Tuning a nanobody against a staphylococcal DUF7166 protein

The target is a DUF7166 domain-containing protein from Staphylococcus. The site combines a helix rich in glutamate and glutamine with neighbouring strands that expose aromatic side chains.

Target sequence: MEQEQKDVIQDIYTTLGTTVGDKATEYEHHFKEGHNEWTETVDREQNLQAIIEWAIQQIENNFDGVK

Starting nanobody: QVQLVETGGGLVQPGGSLRLSCAASGFNFRYYSMGWARQVPGKGLEWVSRIFNEGRTNYQDSVKGRFTISRDNAKSTVYLQMNSLKPEDTAVYYCAKIDYDGDVAILLWGQGTQVTVSS

In silico complex, binder last:
């Protein structure tokens, strides 16, 4: 396994581990485009959904044949 | 490669309605949040709405109750139904695929479609 792929797996593992222990009920999601920045306040269910989407994205982008 | 194509813009009177469409290709659409943003003349880019892959939605306050975002995963298409349009809604509207870079959402944009609300 390439070091970059190991780093991706470590990032997913760490993020999921942090998420398992997180009990907050309100989260800020930060968006960025050029010089524009804004935030969206989301509930816990939306935050969990975004983390799942992120993890799928990391797998798709860094490992061949996953789809 | 990722392609986003917005359609449905045009000229409309205040109080009118428009429905924007965004055809997406080049990625596994059903796993990604999608959204709409708008570029108002003389101002920066303004976020409008997000729809998560499972269908939950968020809206900026100024459009809540007037705009409805929706998606059809079978057609890889996002929609924005805009009702009760106001001159302040005049902008180029962009469809966005939401990617993440760490804890920051990075947006990939289409070419945009012009909406003009004027009497």
């Amino acid at each position: 396994m390439e070091q970059e792929q190991k780093d991706v797996i470590q990032d997913i593992y760490t993020t999921l581990g942090t998420t398992v222990g997180d009990k907050a009920t309100e989260y800020e999601h930060h968006f960025k485009e050029g010089h524009n920045e804004w935030t969206e306040t989301v509930d816990r269910e939306q935050n969990l959904q975004a983390i799942i989407e992120w993890a799928i994205q990391q797998i798709e982008n860094n490992f061949d044949g996953v789809k | 490669q990722v392609q986003l194509v917005e359609t449905g813009g045009g000229l409309v009177q205040p109080g009118g309605s428009l429905r924007l469409s965004c055809a997406a290709s080049g990625f596994n659409f059903r796993y990604y949040s999608m959204g709409w943003a708008r570029q108002v003349p003389g101002k920066g880019l303004e976020w409008v709405s997000r729809i998560f892959n499972e269908g939950r939605t968020n809206y900026q306050d100024s459009v809540k109750g007037r705009f409805t975002i929706s998606r059809d995963n079978a057609k890889s298409t996002v929609y924005l139904q805009m009702n009760s349009l106001k001159p302040e809604d005049t902008a180029v509207y962009y469809c966005a695929k939401i990617d993440y870079d760490g804890d920051v959402a990075i947006l990939l944009w289409g070419q945009g479609t012009q909406v003009t609300v004027s009497s």

Nothing here is measured in a laboratory: all structures and effects on binding are computed predictions. Residues are numbered sequentially along each chain, not by an antibody scheme.

The binder's CDR1 loop meets the helix, while CDR2 and CDR3 reach both helix and strands. Each trial edits the best design so far, initially the starting nanobody, and is compared with it.

1. Binder Phe52 to Tyr adds a hydroxyl to a CDR2 ring that rests against Gln46 and Gln49 of the target helix. Predicted binding is weaker, and Phe stays. The variant has no reliable placement on the target, so its contacts are unknown, but the hydroxyl may lack room or a partner.

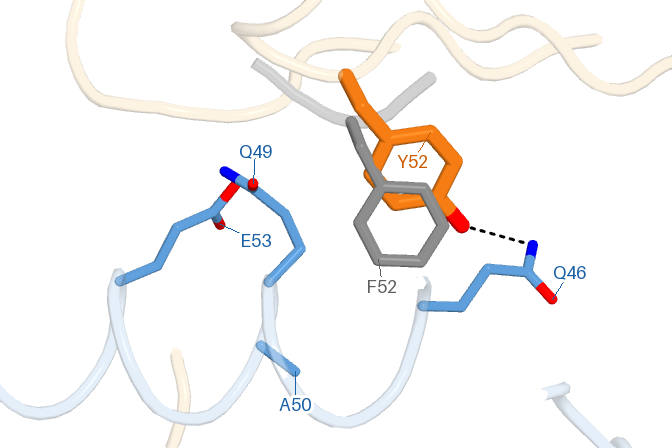
Binder Phe52 to Tyr, with the old side chain gray, the new one orange, and target Gln46, Gln49, Ala50 and Glu53 blue. The close-ups each come from a single predicted structure, whose polar contacts are dashed; the text counts only contacts that most of the models share.

2. In CDR2, binder Asn58 to Lys replaces an amide that hydrogen bonds to target Glu40 and Gln46. The edit weakens predicted binding and is dropped. The resulting pose is uncertain. A positive charge might seem suited to Glu40, but lysine is longer and cannot both donate and accept hydrogen bonds, which may matter more.

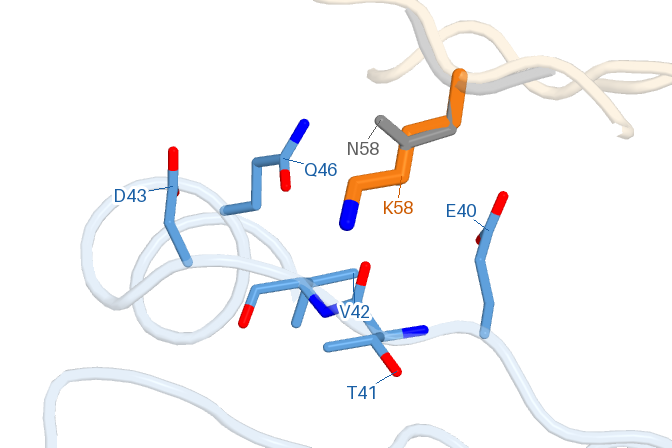
Binder Asn58 to Lys, overlaid on the earlier pose near target Glu40, Asp43 and Gln46.

3. Binder Ser33 to Thr alters a CDR1 residue that hydrogen bonds to target Glu53 through both backbone and side chain. Predicted binding comes out weaker, so Ser remains. No dependable pose emerges. Threonine retains a hydroxyl, which suggests that the extra bulk is the trouble.

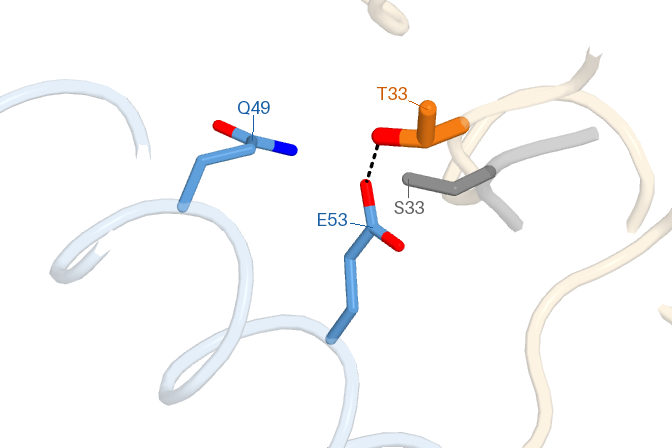
Binder Ser33 to Thr beside target Gln49 and Glu53.

4. Also in CDR1, binder Tyr31 to Arg replaces a ring lying against Ile56 of the target helix. The variant is predicted to bind more weakly and is set aside. Its position is unresolved, though a flexible, charged side chain plausibly covers isoleucine less well than a ring does.

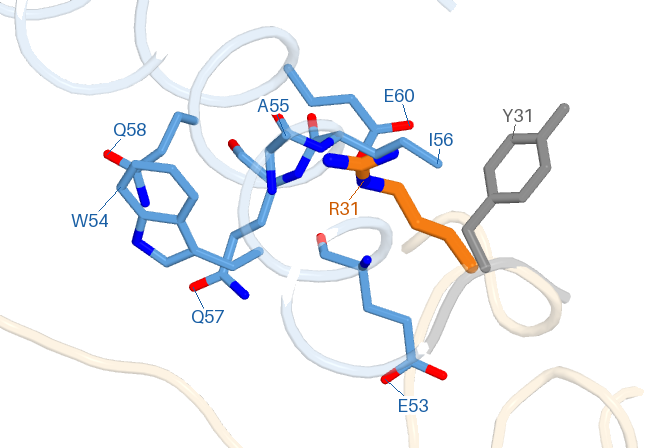
Binder Tyr31 to Arg, overlaid on the earlier pose near target Ile56, Gln57 and Glu60.

5. Binder Phe52 to Lys exchanges the ring against target Gln46 and Gln49 for a charged chain. Weaker predicted binding leaves Phe in place. The new contacts cannot be read reliably, but lysine probably fails to supply the flat surface on which these glutamines rest.

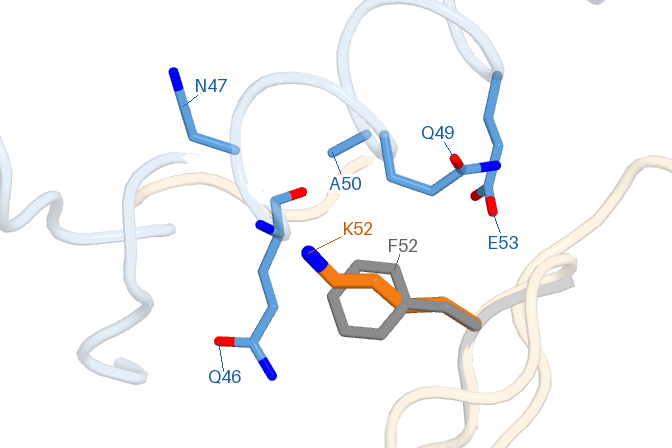
Binder Phe52 to Lys, overlaid on the earlier pose near target Gln46, Gln49 and Glu53.

6. Binder Tyr31 to His puts a smaller ring at the position touching target Ile56. Predicted binding is about the same, and Tyr is retained. Histidine still meets Ile56 and adds a backbone hydrogen bond to target Gln57, while binder Arg56 gains a salt bridge to target Asp43. Either ring seems sufficient here.

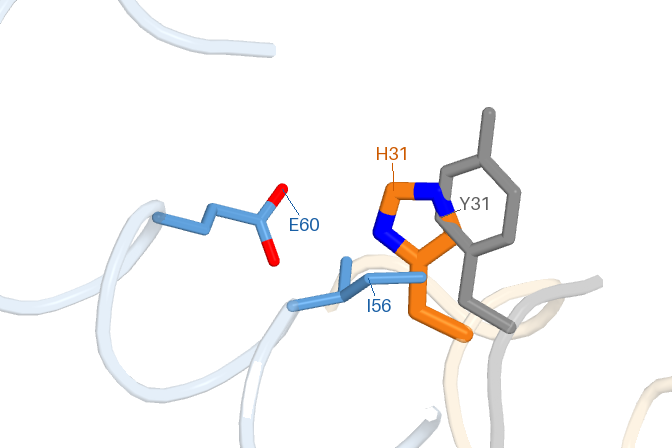
Binder Tyr31 to His beside target Ile56 and Glu60.

7. Binder Ser33 to Gln lengthens the residue that hydrogen bonds to target Glu53. Predicted binding weakens, and the edit is discarded. The pose is again uncertain. Together with the threonine result, this suggests that the space beside the helix suits only a very small side chain.

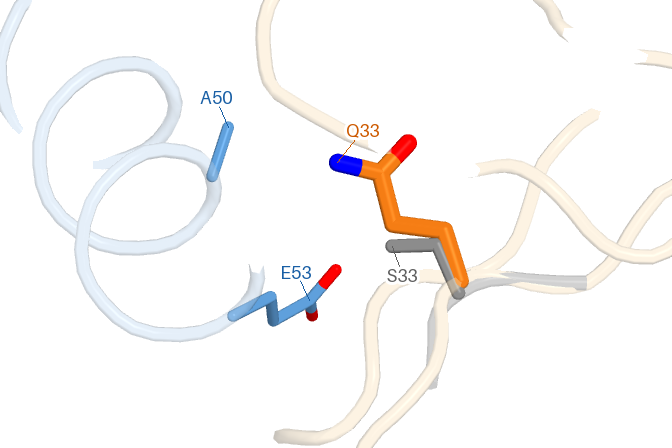
Binder Ser33 to Gln, overlaid on the earlier pose near target Ala50 and Glu53.

8. In CDR2, binder Glu54 to Asn shortens and neutralizes a side chain that leans on target Gln49. Predicted binding is much stronger, making this the best design so far. Asparagine keeps that contact and adds a hydrogen bond to Gln49, and binder Arg56 gains a salt bridge to target Asp43. The shorter side chain probably fits better against the helix; whether losing the charge matters is less clear.

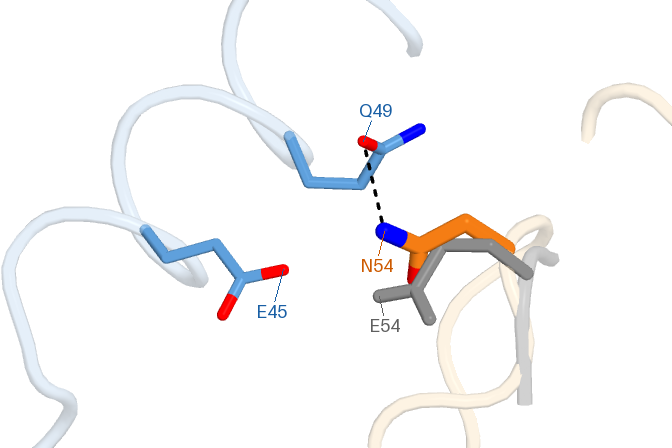
Binder Glu54 to Asn beside target Glu45 and Gln49.

9. Binder Ile106 to Thr changes a CDR3 residue that only grazes target Lys32. The edit strengthens predicted binding and is carried forward. Threonine merely brushes target Lys32 and Glu33. Elsewhere, binder Trp47 gains packing and a hydrogen bond with target Glu40, and binder Tyr100 bonds to target Glu53, while CDR2 loses some contacts with target Gln49 and Glu40. These mixed changes do not clearly explain the gain.

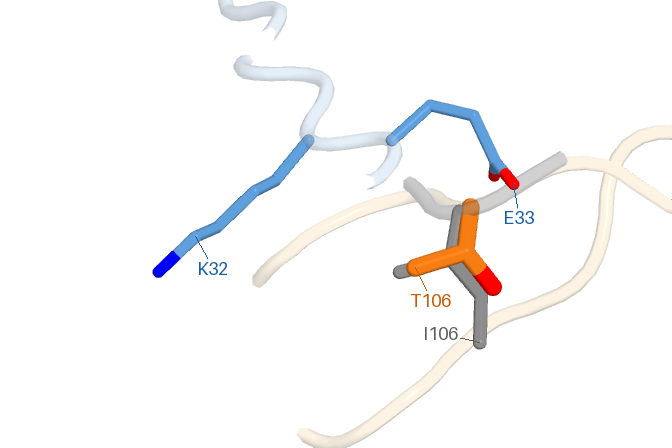
Binder Ile106 to Thr beside target Lys32 and Glu33.

10. Binder Arg56 to Gly removes a CDR2 side chain that forms salt bridges with target Asp43 and Glu45 and lies along Glu45 and Gln46. Predicted binding is weaker, so Arg stays. Glycine makes no lasting contact, and binder Tyr100 loses its packing against target Gln57. Leaving the acidic patch without its positive partner is the likely cost.

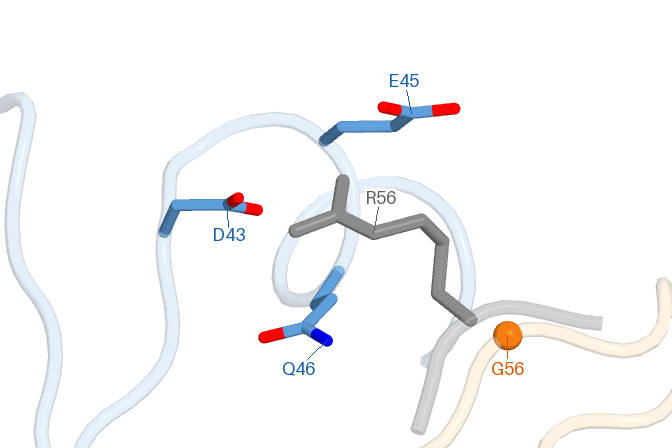
Binder Arg56 to Gly beside target Asp43, Glu45 and Gln46.

11. Binder Phe52 to Tyr returns, now in a design where the ring rests on target Gln46 alone. This time predicted binding is much weaker, and Phe is kept. Again there is no trustworthy pose. The same direction in both backgrounds suggests that the hydroxyl itself fits poorly.

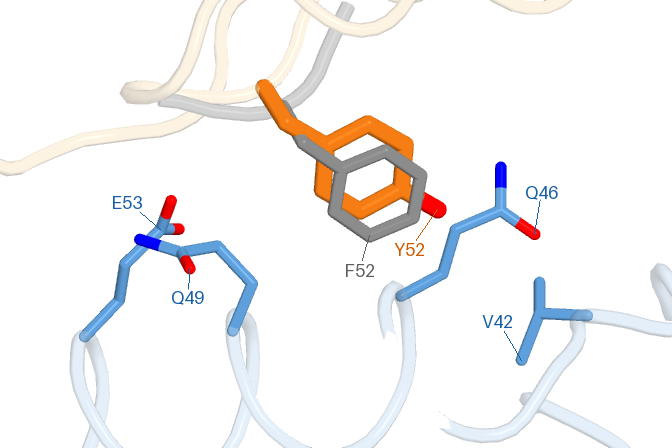
Binder Phe52 to Tyr beside target Val42, Gln46, Gln49 and Glu53.

12. Binder Arg50 to Tyr replaces a CDR2 residue that spans the target's strands, hydrogen bonding to His29, lying against Phe31 and forming a salt bridge with Glu40. The result is far weaker predicted binding, and the edit is dropped. The variant cannot be placed with confidence. Tyrosine could in principle pack against a ring, but it presumably cannot make up for the lost charge pairing.

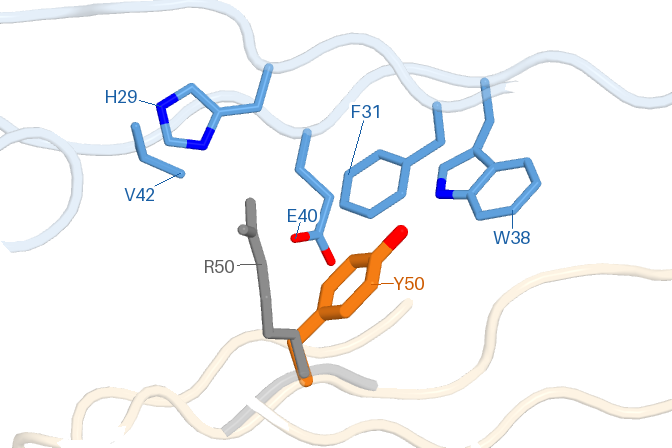
Binder Arg50 to Tyr, overlaid on the earlier pose near target His29, Phe31, Trp38 and Glu40.

13. Binder Arg50 to Asp reverses the charge facing target His29, Phe31 and Glu40. Predicted binding becomes far weaker, so Arg remains. Aspartate loses those contacts and only skims target Gln46. Other losses include the hydrogen bond from binder Trp47 to target Glu40, despite some new packing on the helix. The short acid probably cannot reach arginine's partners and may repel Glu40.

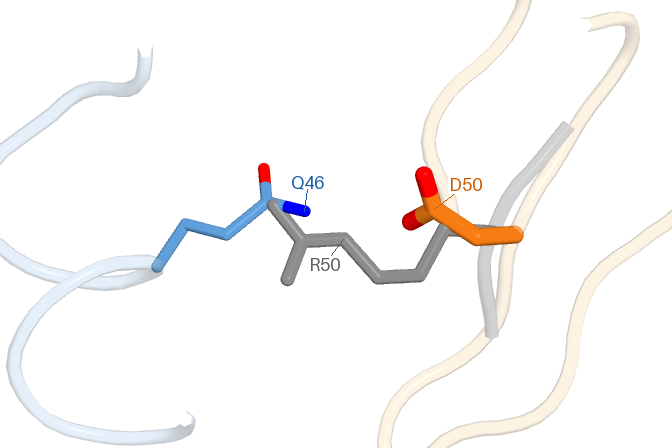
Binder Arg50 to Asp near target Gln46, with the old binder overlaid on the new pose.

14. In CDR2, binder Asn53 to Ser shrinks a residue that hydrogen bonds to target Gln49 and touches target Glu53. Much stronger predicted binding makes this the best design so far. Serine keeps both contacts and adds side-chain and backbone hydrogen bonds to Glu53. Binder Phe52 regains its packing on target Gln49, and binder Asn54 its hydrogen bond there. The compact side chain probably lets the loop settle more snugly against the helix.

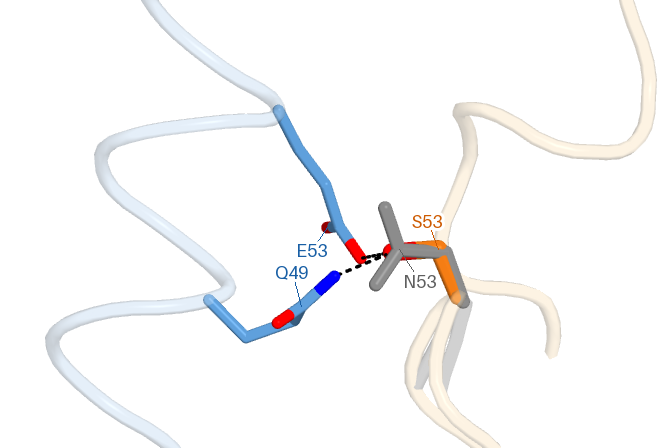
Binder Asn53 to Ser beside target Gln49 and Glu53.

15. Binder Ala105 to Tyr enlarges a CDR3 residue that touches target Phe31 and pairs backbone to backbone with target His30 and Lys32. Predicted binding hardly changes, and Ala stays. Tyrosine preserves the pairing, packs against target His29, His30 and Phe31, and hydrogen bonds to His29. Gains nearby may be offset by lost hydrogen bonds from binder Tyr32 and Tyr100 to target Glu60 and Glu53, respectively.

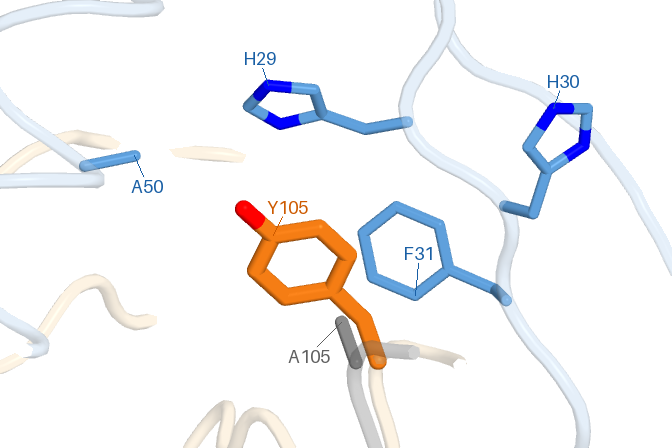
Binder Ala105 to Tyr beside target His29, His30, Phe31 and Ala50.

16. Binder Asn54 to Asp puts an acid of similar size in place of an amide that hydrogen bonds to target Glu45 and Gln49. Predicted binding is essentially unchanged, so Asn is kept. Aspartate still touches Gln49 but loses both bonds, while binder Asn58 gains one to target Glu40. Since a negative charge is tolerated, glutamate's drawback here may have been mainly its length.

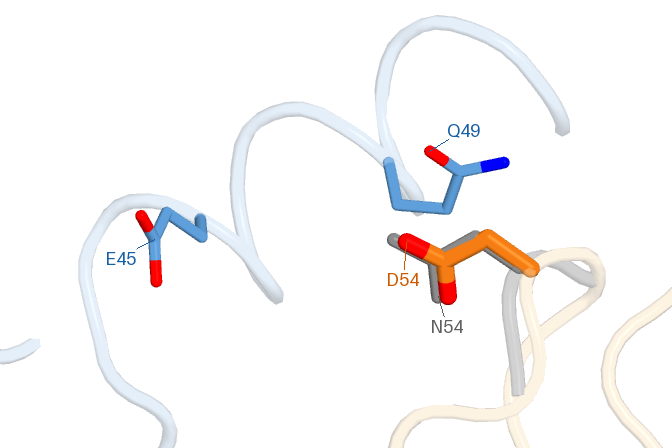
Binder Asn54 to Asp beside target Glu45 and Gln49.

17. In CDR3, binder Val104 to Trp enlarges a side chain resting on target Phe31 and Lys32. Predicted binding stays level, and the edit is not kept. Tryptophan additionally reaches target His30 and Glu37, and binder Thr106 now packs against target Lys32. The extra surface may be too exposed to contribute much.

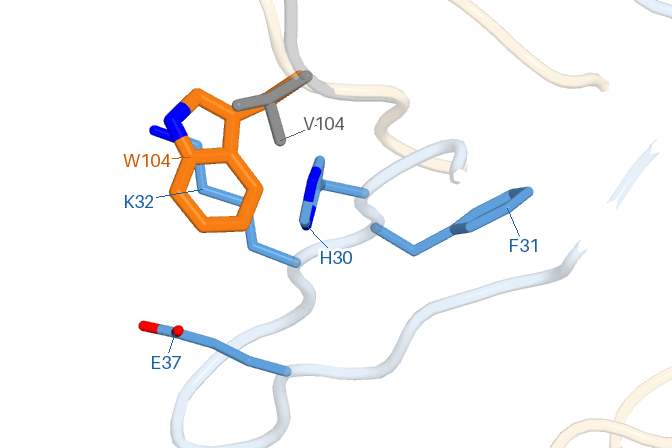
Binder Val104 to Trp beside target His30, Phe31, Lys32 and Glu37.

18. Binder Val104 to Thr makes the side chain on target Phe31 and Lys32 more polar while preserving its shape. The variant is predicted to bind about as well, and Val remains. Threonine holds both contacts, though binder Leu45 loses its contact with target Trp38. This position appears to tolerate changes in both size and polarity.

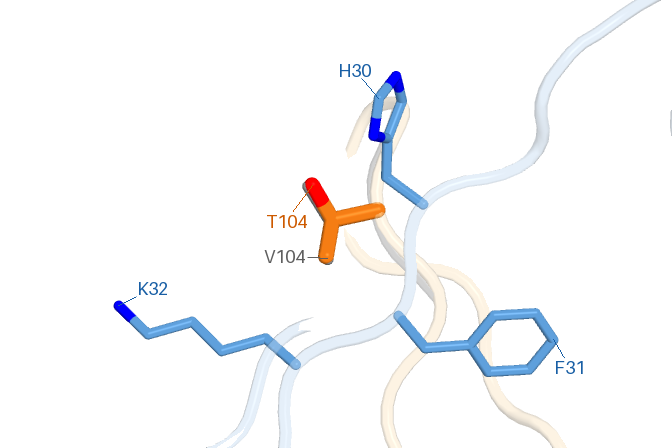
Binder Val104 to Thr beside target His30, Phe31 and Lys32.

19. Binder Asp99 to Ser removes a charge from a CDR3 residue that scarcely reaches target Gln57. There is no clear change in predicted binding, so Asp stays. Serine's contact is just as faint, and binder Tyr32 stops packing against Gln57. Neither side chain at position 99 seems to contribute much directly.

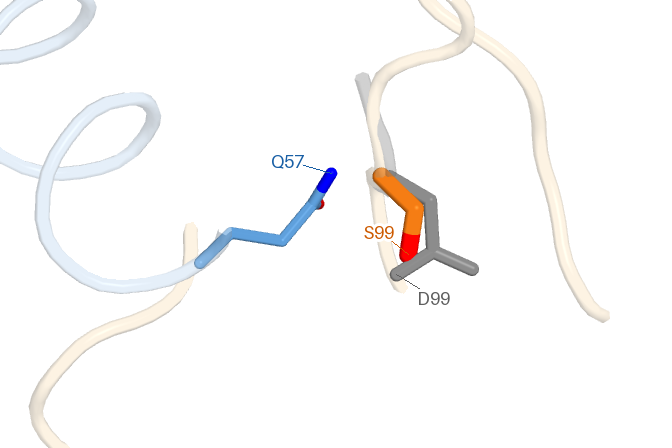
Binder Asp99 to Ser beside target Gln57.

The best design overall comes from trial 14 and carries Asn53 to Ser, Glu54 to Asn and Ile106 to Thr. Its predicted binding is much stronger than the starting nanobody's, and its interface is modelled with confidence.

Final nanobody: QVQLVETGGGLVQPGGSLRLSCAASGFNFRYYSMGWARQVPGKGLEWVSRIFSNGRTNYQDSVKGRFTISRDNAKSTVYLQMNSLKPEDTAVYYCAKIDYDGDVATLLWGQGTQVTVSS

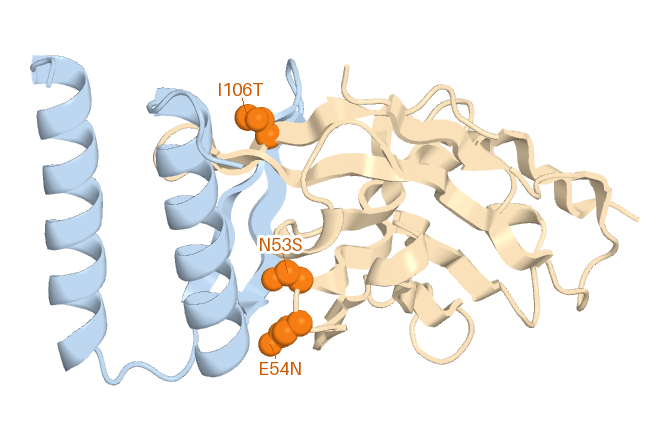
The final complex, with the target pale blue, the binder pale orange and the side chains that differ from the start as orange spheres.

Along the target helix, the predictions favor compact polar side chains: binder Ser33 and Ser53 for target Glu53, and a short residue such as Asn or Asp at binder position 54 for target Gln49. They also favor phenylalanine at binder position 52 and a ring, Tyr or His, at 31. Binder Arg50 and Arg56 supply positive charge, the first to target Glu40 and the second to target Asp43 and Glu45.

On the strands, the modelled interface rests on backbone pairing at binder position 105 and on packing around target Phe31 and Trp38 by binder Trp47, Ile98 and Leu107, which no trial varies. Thr is favored over Ile at binder position 106, while extra bulk at 104 or 105 adds contacts without stronger predicted binding. In the binder, the predictions argue against enlarging Ser33, replacing Arg50 or Arg56, placing Tyr or Lys at 52 or Glu at 54, and introducing long, positively charged side chains at 31 or 58 simply because the target is acidic.